The binder covered a largely helical surface of a bacterial PadR family transcriptional regulator, where aromatic and aliphatic side chains lay among small polar ones, bordered by loops and a strand.

Target sequence: YVIGSDAIRGYNDTFILSILQSGASYGYAISKRIREISNEQYSIKETTLYSAFTRLEKNGYIESFPGEVTHGKKRTYYQITH

Starting 80-residue minibinder: NPNIKNLKKLEDMVDEIDDIIALKILAQLIKQLIKEEAKKGDEESKIKIRALKKIYKKLKEKIKELERKEEEKEEEEEEQ

Backbone model:
Amino acid sequence: YVIGSDAIRGYNDTFILSILQSGASYGYAISKRIREISNEQYSIKETTLYSAFTRLEKNGYIESFPGEVTHGKKRTYYQITH
Amino acid sequence: NPNIKNLKKLEDMVDEIDDIIALKILAQLIKQLIKEEAKKGDEESKIKIRALKKIYKKLKEKIKELERKEEEKEEEEEEQ
């Protein structure tokens, strides 16, 4: 019985929304948090993560904004809508 | 209230999660949110904490139900 299969694809929205309740974050940080809380038993795929961002933003639950450049890369931040 | 909209989304999604490990991950995330919100102490935080506790209780109840079901399945496999 292995977590991380397609069977939990819909659950990723709940993880993302829960993490963003604490404040704005970006894709890598969100992915890292999920791995940490699951004791590395679950790692969300990048494509799955950004698909969920698109869906949640389209439905009005989160919004994106550009963040500061870190390590030579500009990061897109997401936050809960108000 | 946009914060209430997001919490209602989370509550509704619990009904659709049948994976015990996914439910436990969400329960840990909700527990952490309750701790963080309790530090704020304002009126909006109290309302948010009540909604979060409702979600946490629902998660714990569903985890218990699924764990009982898993135990029944293991007993059946041992008998076969």
């Amino acid at each position: 019985y292995v977590i991380g299969s397609d069977a939990i694809r819909g659950y990723n929205d709940t993880f993302i929304l829960s993490i963003l309740q604490s404040g704005a974050s970006y894709g890598y940080a969100i992915s890292k948090r999920i791995r940490e809380i699951s004791n590395e038993q679950y790692s969300i795929k990048e494509t799955t993560l950004y698909s969920a961002f698109t869906r949640l933003e389209k439905n009005g639950y989160i919004e994106s904004f550009p963040g500061e450049v870190t390590h030579g890369k500009k990061r897109t931040y997401y936050q809960i809508t108000h | 209230n946009p914060n209430i909209k997001n919490l209602k989304k989370l509550e509704d999604m619990v009904d659709e999660i049948d994976d015990i490990i996914a439910l436990k991950i969400l329960a840990q995330l909700i527990k952490q949110l309750i701790k963080e919100e309790a530090k704020k102490g304002d009126e909006e935080s109290k309302i948010k904490i009540r909604a979060l506790k409702k979600i946490y209780k629902k998660l714990k109840e569903k985890i218990k139900e699924l764990e009982r079901k898993e135990e029944e399945k293991e007993e059946e496999e041992e008998e076969q």

All structures and binding effects described here came from computation rather than measurement. Initially, the binder's first helix lay against target T14, L17 and Y61, the following loop met target Y11, and its second helix crossed target F15, S18 and I37. Each mutant was made from the best design so far, the incumbent, and its edits were kept only if it replaced that design.

The first mutant, K9Y with L29I, underperformed in silico. Binder K9 had rested on target L17 and Y61, and binder L29 on target F15, S18 and I37. The mutant could not be placed reliably, and neither edit could be blamed alone.

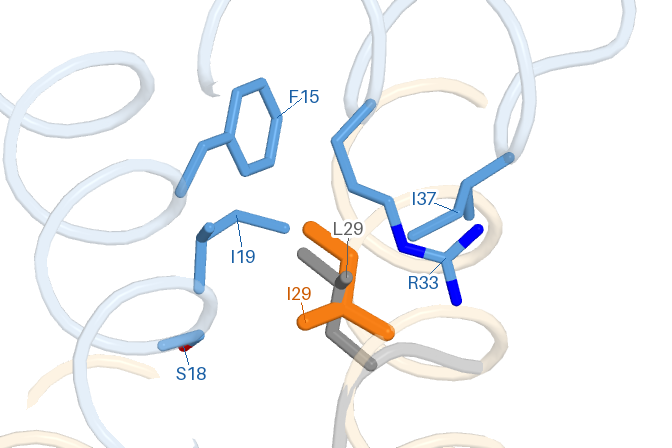
L29I beside target F15, S18, I19, R33 and I37, with the old side chain gray, the new one orange and target residues blue. Throughout, dashed lines are the polar contacts of just the one model drawn; the text follows the consensus of the predictions, so the two can differ.

Q28M was predicted to weaken binding. Methionine lay against target I37 as glutamine had, but binder K5 lost its packing on target Y61, and binder K48 its hydrogen bond to target Q21. The local contact did not explain these losses.

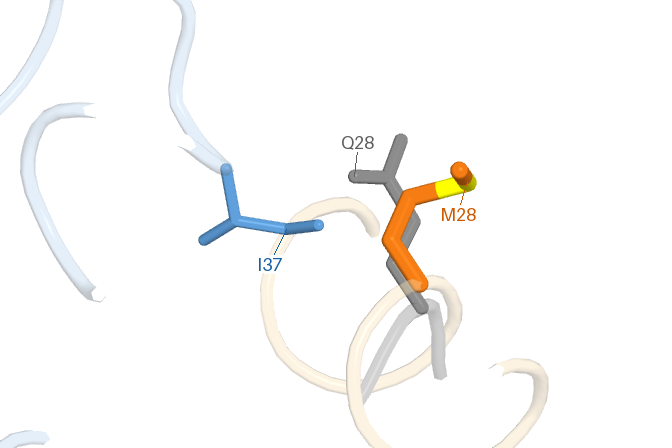
Q28M beside target I37.

With I17K and I20L, computed binding went down sharply. Binder I17 had packed from the loop onto target Y11, whereas binder I20 had no lasting contact. No dependable complex emerged, but placing a charge at a hydrophobic contact was a plausible cost.

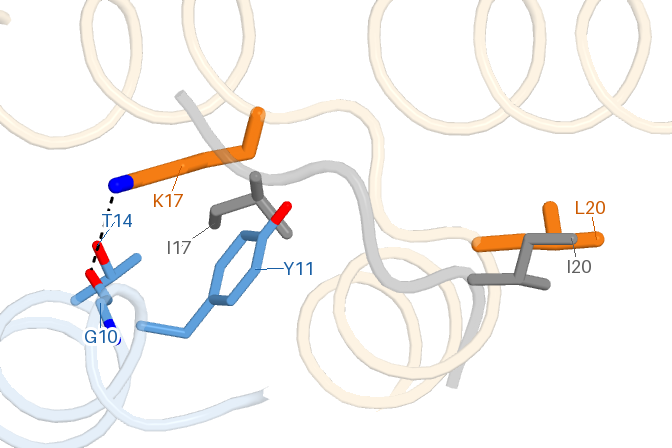
I17K and I20L with target G10, Y11 and T14.

K5A, I21H and A22E together were predicted to be very harmful. Alanine could not reproduce the hydrogen bond from binder K5 to the target G60 backbone, and glutamate put a charge where binder A22 had met target Y11. Either might have mattered, although the mutant's placement was uncertain.

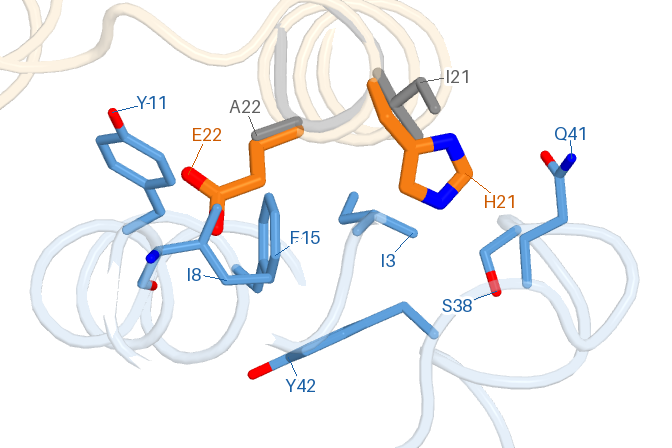
A22E and I21H laid onto the incumbent's pose, near target Y11, F15, Q41 and Y42.

The mutant carrying K9M and L26K underperformed badly in silico. Binder L26 had sat on target T14 and F15, in the middle of the interface. Burying a lysine there was probably costly, but no trustworthy pose was found and K9M may have contributed.

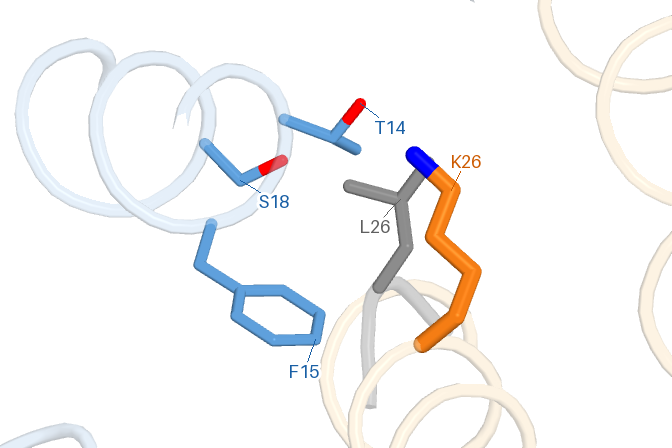
L26K with target T14, F15 and S18.

D19I alone sent computed binding far down. The binder's aspartate had touched target Y11 just before the second helix, and the isoleucine mutant had no well-defined bound position. Aspartate often caps the start of a helix, so the loss may have been structural.

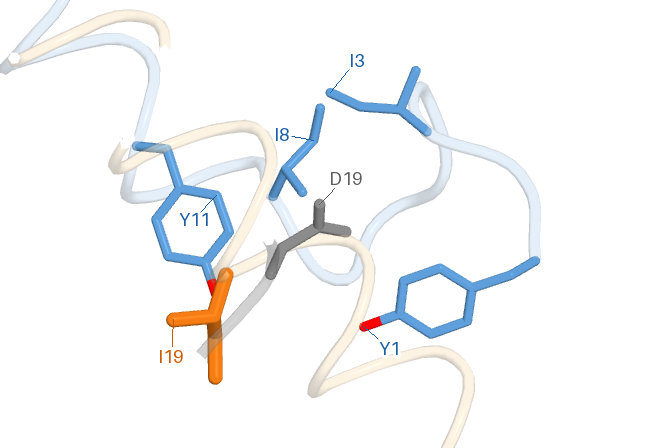
D19I overlaid on the incumbent's pose, with target Y1, I3, I8 and Y11.

L10F, I25V and I30T were predicted to weaken binding greatly. Binder L10 had fitted against target T14 and L17, and binder I25 against target F15 and S38, while binder I30 only grazed the target. Crowding at one site or underfilling at another was conceivable, but the complex remained unresolved.

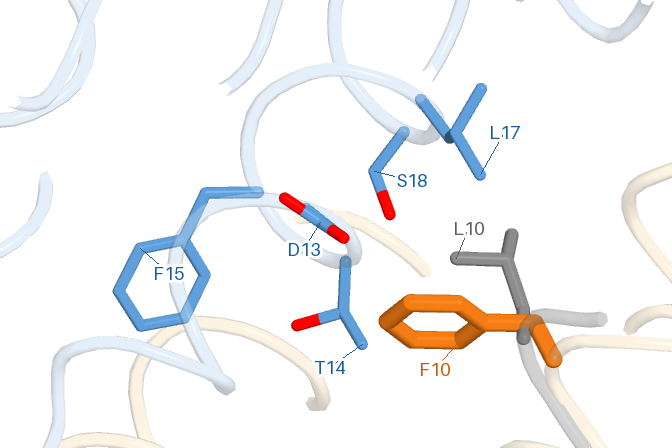
L10F superimposed on the incumbent's pose, near target T14, L17 and S18.

Q28K with L29I outperformed the starting design in silico and became the incumbent. Lysine retained the packing on target I37, while isoleucine kept leucine's partners and added target I19. Binder N6 also gained a hydrogen bond to the target T81 backbone. L29I had now appeared in both a loss and a gain, leaving its own effect unclear.

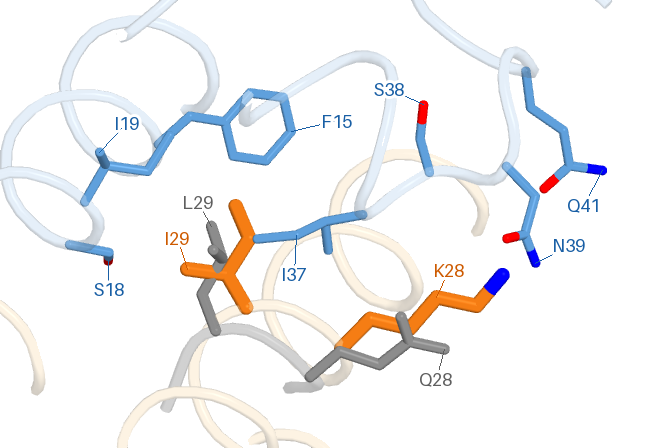
L29I and Q28K with target F15, S18, I19 and I37.

For L33Y with K48D, computed binding fell steeply. Both binder positions had engaged target Q21, the leucine by packing and the lysine by a hydrogen bond to its backbone. Aspartate could not donate that bond, and tyrosine may have been too bulky, though no reliable geometry was available to check.

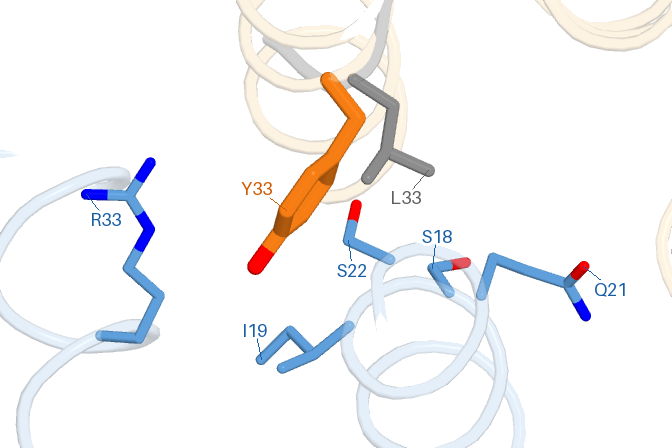
L33Y near target S18, Q21 and S22.

N3T, I17S and L33T were predicted to be strongly harmful. Binder I17 had covered target Y11 and T14, and binder L33 had met target Q21. Smaller polar side chains presumably gave up that packing, and the mutant found no convincing seat on the target.

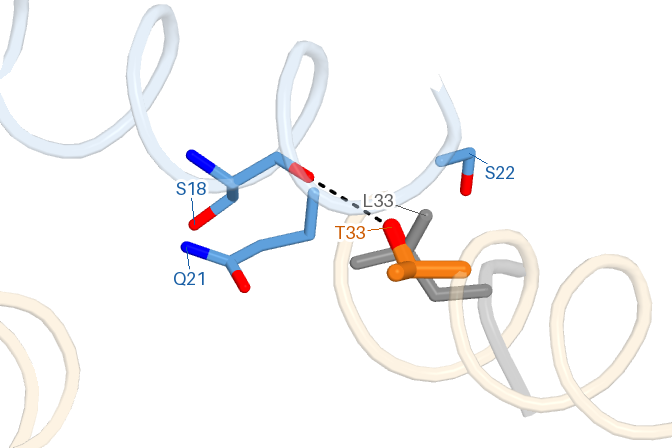
L33T with target S18, Q21 and S22.

With D18E and A22F, computed binding went up, and both edits were carried forward. Where alanine had reached only target Y11, phenylalanine also met target I3, F15 and Y42, suggesting that the ring filled an aromatic hollow. Binder E18 added a hydrogen bond from its backbone to target Y11, so the credit could not be assigned to either edit.

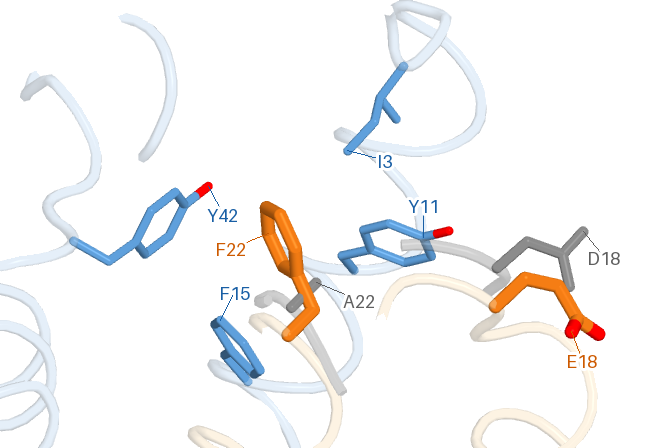
A22F and D18E with target I3, Y11, F15 and Y42.

N3K, I21F and Q32E were predicted to strengthen binding, giving a new incumbent. Binder position 21, previously without a steady partner, now packed on target Q41 and Y42. Binder E32 touched target I37 and formed a salt bridge with target R33, which glutamine had only brushed. Ring packing and charge pairing may both have helped, whereas binder K3 made no persistent contact.

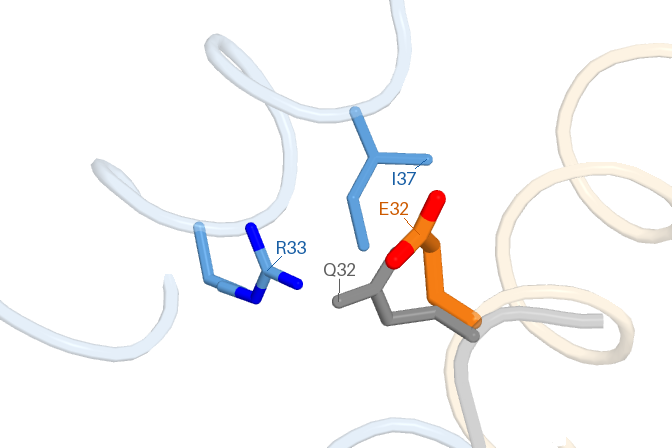
Q32E with target R33 and I37.

The reversion I29L outperformed the incumbent in silico and was kept. Leucine held target F15, S18 and I37 but gave up I19, so its shape may have mattered more than the extra contact. This also hinted that Q28K had driven the earlier paired gain, although the background had since changed.

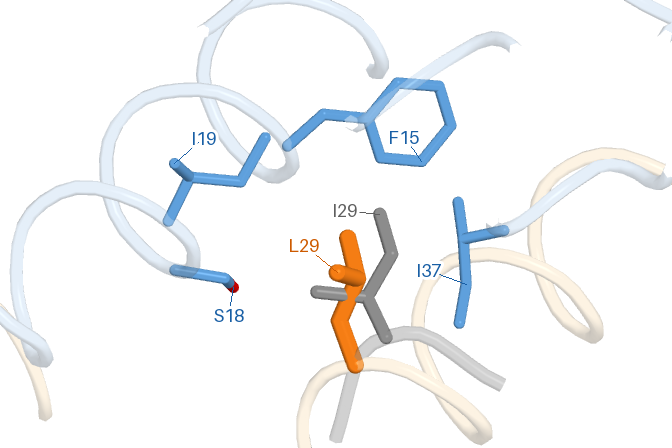
I29L with target F15, S18, I19 and I37.

I17Y with K69E lowered computed binding greatly. Tyrosine kept target Y11 and added target A7 and G10, while binder position 69 stayed out of contact. Farther along the interface, binder N6 lost its packing and hydrogen bond with target Y61. The larger ring may have displaced the first helix, but an effect of the charge reversal could not be excluded.

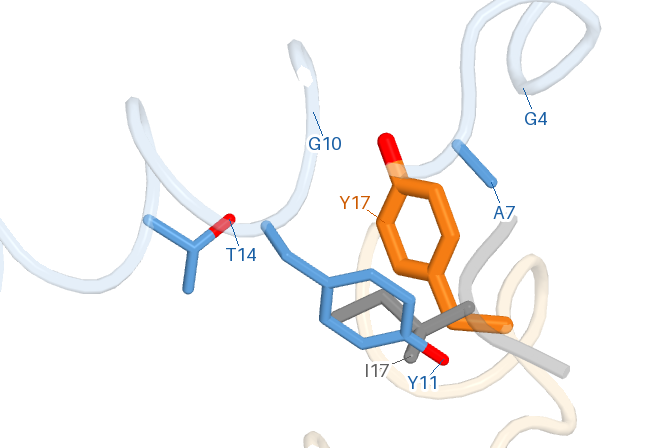
I17Y near target A7, G10 and Y11.

K5R, N6V and E61R were predicted to be helpful and passed into the incumbent. Where lysine had leaned on target Y61, binder R5 hydrogen-bonded to the backbones of target G60 and T81 and to the T81 side chain. Binder V6 kept target I80 and traded contact with target Y61 for target L17, a hydrophobic pair likely to suit valine. Binder R61 had no stable contact, and the edits were not tested separately.

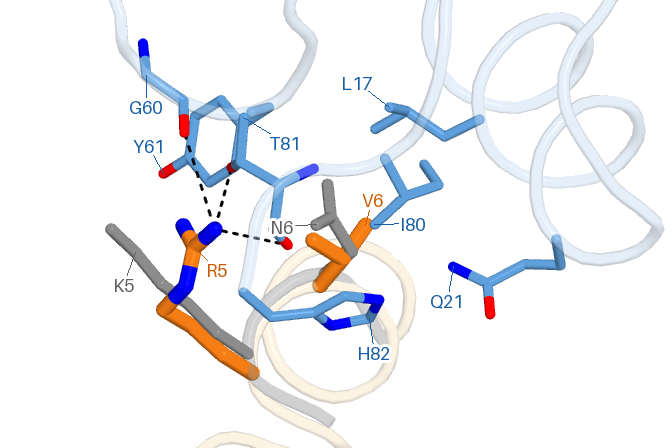
N6V and K5R with target L17, G60, Y61, I80 and T81.

The combination of R5Y, K28Y and E32Q underperformed by a wide margin in silico. Binder Y5 packed on and hydrogen-bonded to target Y61, but arginine's bonds to target G60 and T81 were gone. Binder Y28 still met target I37, and binder Q32 skimmed target R33 without a complementary charge. The lost arginine bonds offered one possible explanation.

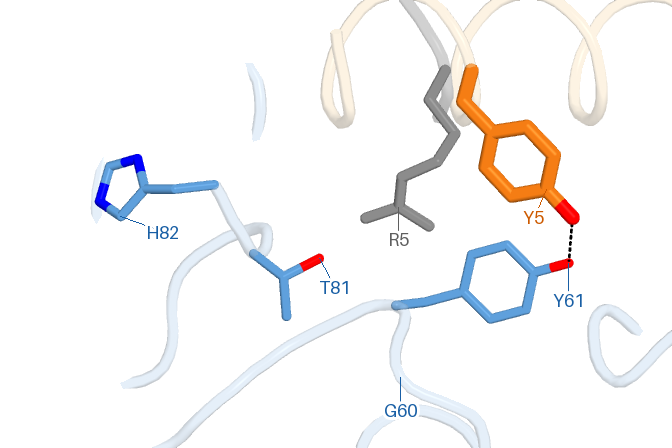
R5Y with target G60, Y61, T81 and H82.

R5D, F22Y and I30P were predicted to weaken binding severely. The bound arrangement was uncertain, but each edit carried a risk: aspartate removed hydrogen-bond donors, tyrosine added a hydroxyl near target Y11, F15 and Y42, and proline could break the binder's second helix.

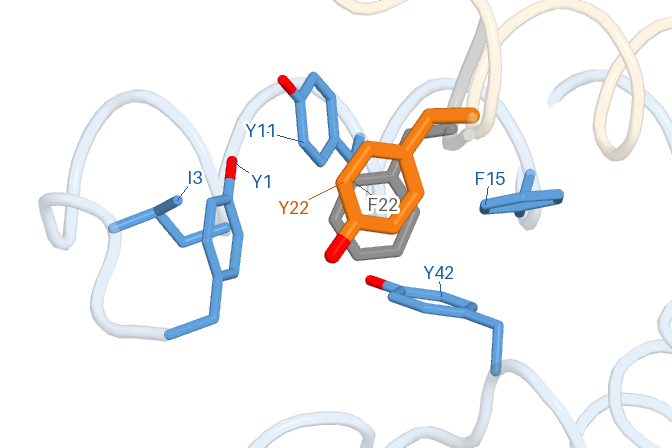
F22Y near target Y11, F15 and Y42.

After F22H and L29R, computed binding went down. Histidine kept target Y11 and F15 but lost Y42. Arginine hydrogen-bonded to target S22 and the backbones of target S18 and I19, yet left target F15 and approached the like charge of target R33. The new bonds apparently did not repay the lost packing and possible repulsion.

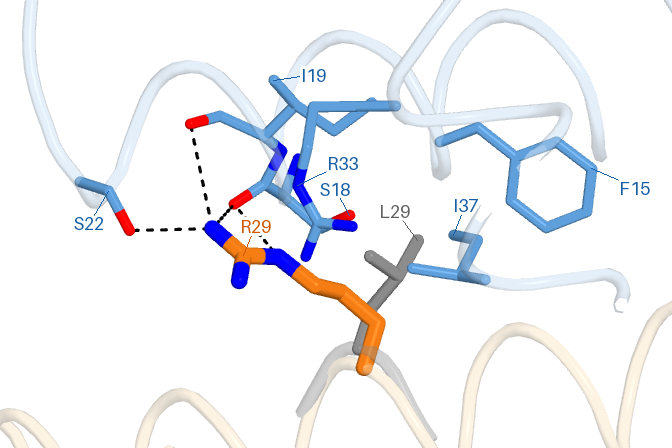
L29R with target F15, S18, I19, S22, R33 and I37.

The best design overall was the incumbent established by K5R, N6V and E61R, which also carried N3K, D18E, I21F, A22F, Q28K and Q32E. It far outperformed the starting design in silico, and its interface was predicted with confidence.

Final sequence: NPKIRVLKKLEDMVDEIEDIFFLKILAKLIKELIKEEAKKGDEESKIKIRALKKIYKKLKRKIKELERKEEEKEEEEEEQ

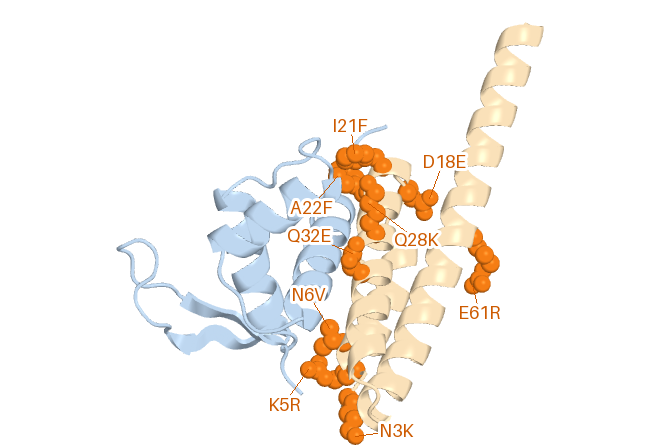
The whole final complex, with the target pale blue, the binder pale orange and side chains that differ from the start as orange spheres.

The predictions favored a hydrophobic center with polar contacts at its edges. Binder F21 and F22 supplied rings for the patch around target Y11, F15 and Y42, while binder V6, L10, M13, I17, I25, L26, L29 and L33 provided nonpolar packing. The preference for leucine over isoleucine at 29 was tested directly, whereas most others rested on grouped edits. At the edges, the favored binder offered R5 to target G60 and T81, K28 to target I37 and E36 to target S22, with E32 near target R33, though that salt bridge did not persist. The predictions argued against charges at binder positions 17, 22, 26 and 29, against tyrosine or small polar residues at 17 and 33, and against replacing the loop's D19 with isoleucine.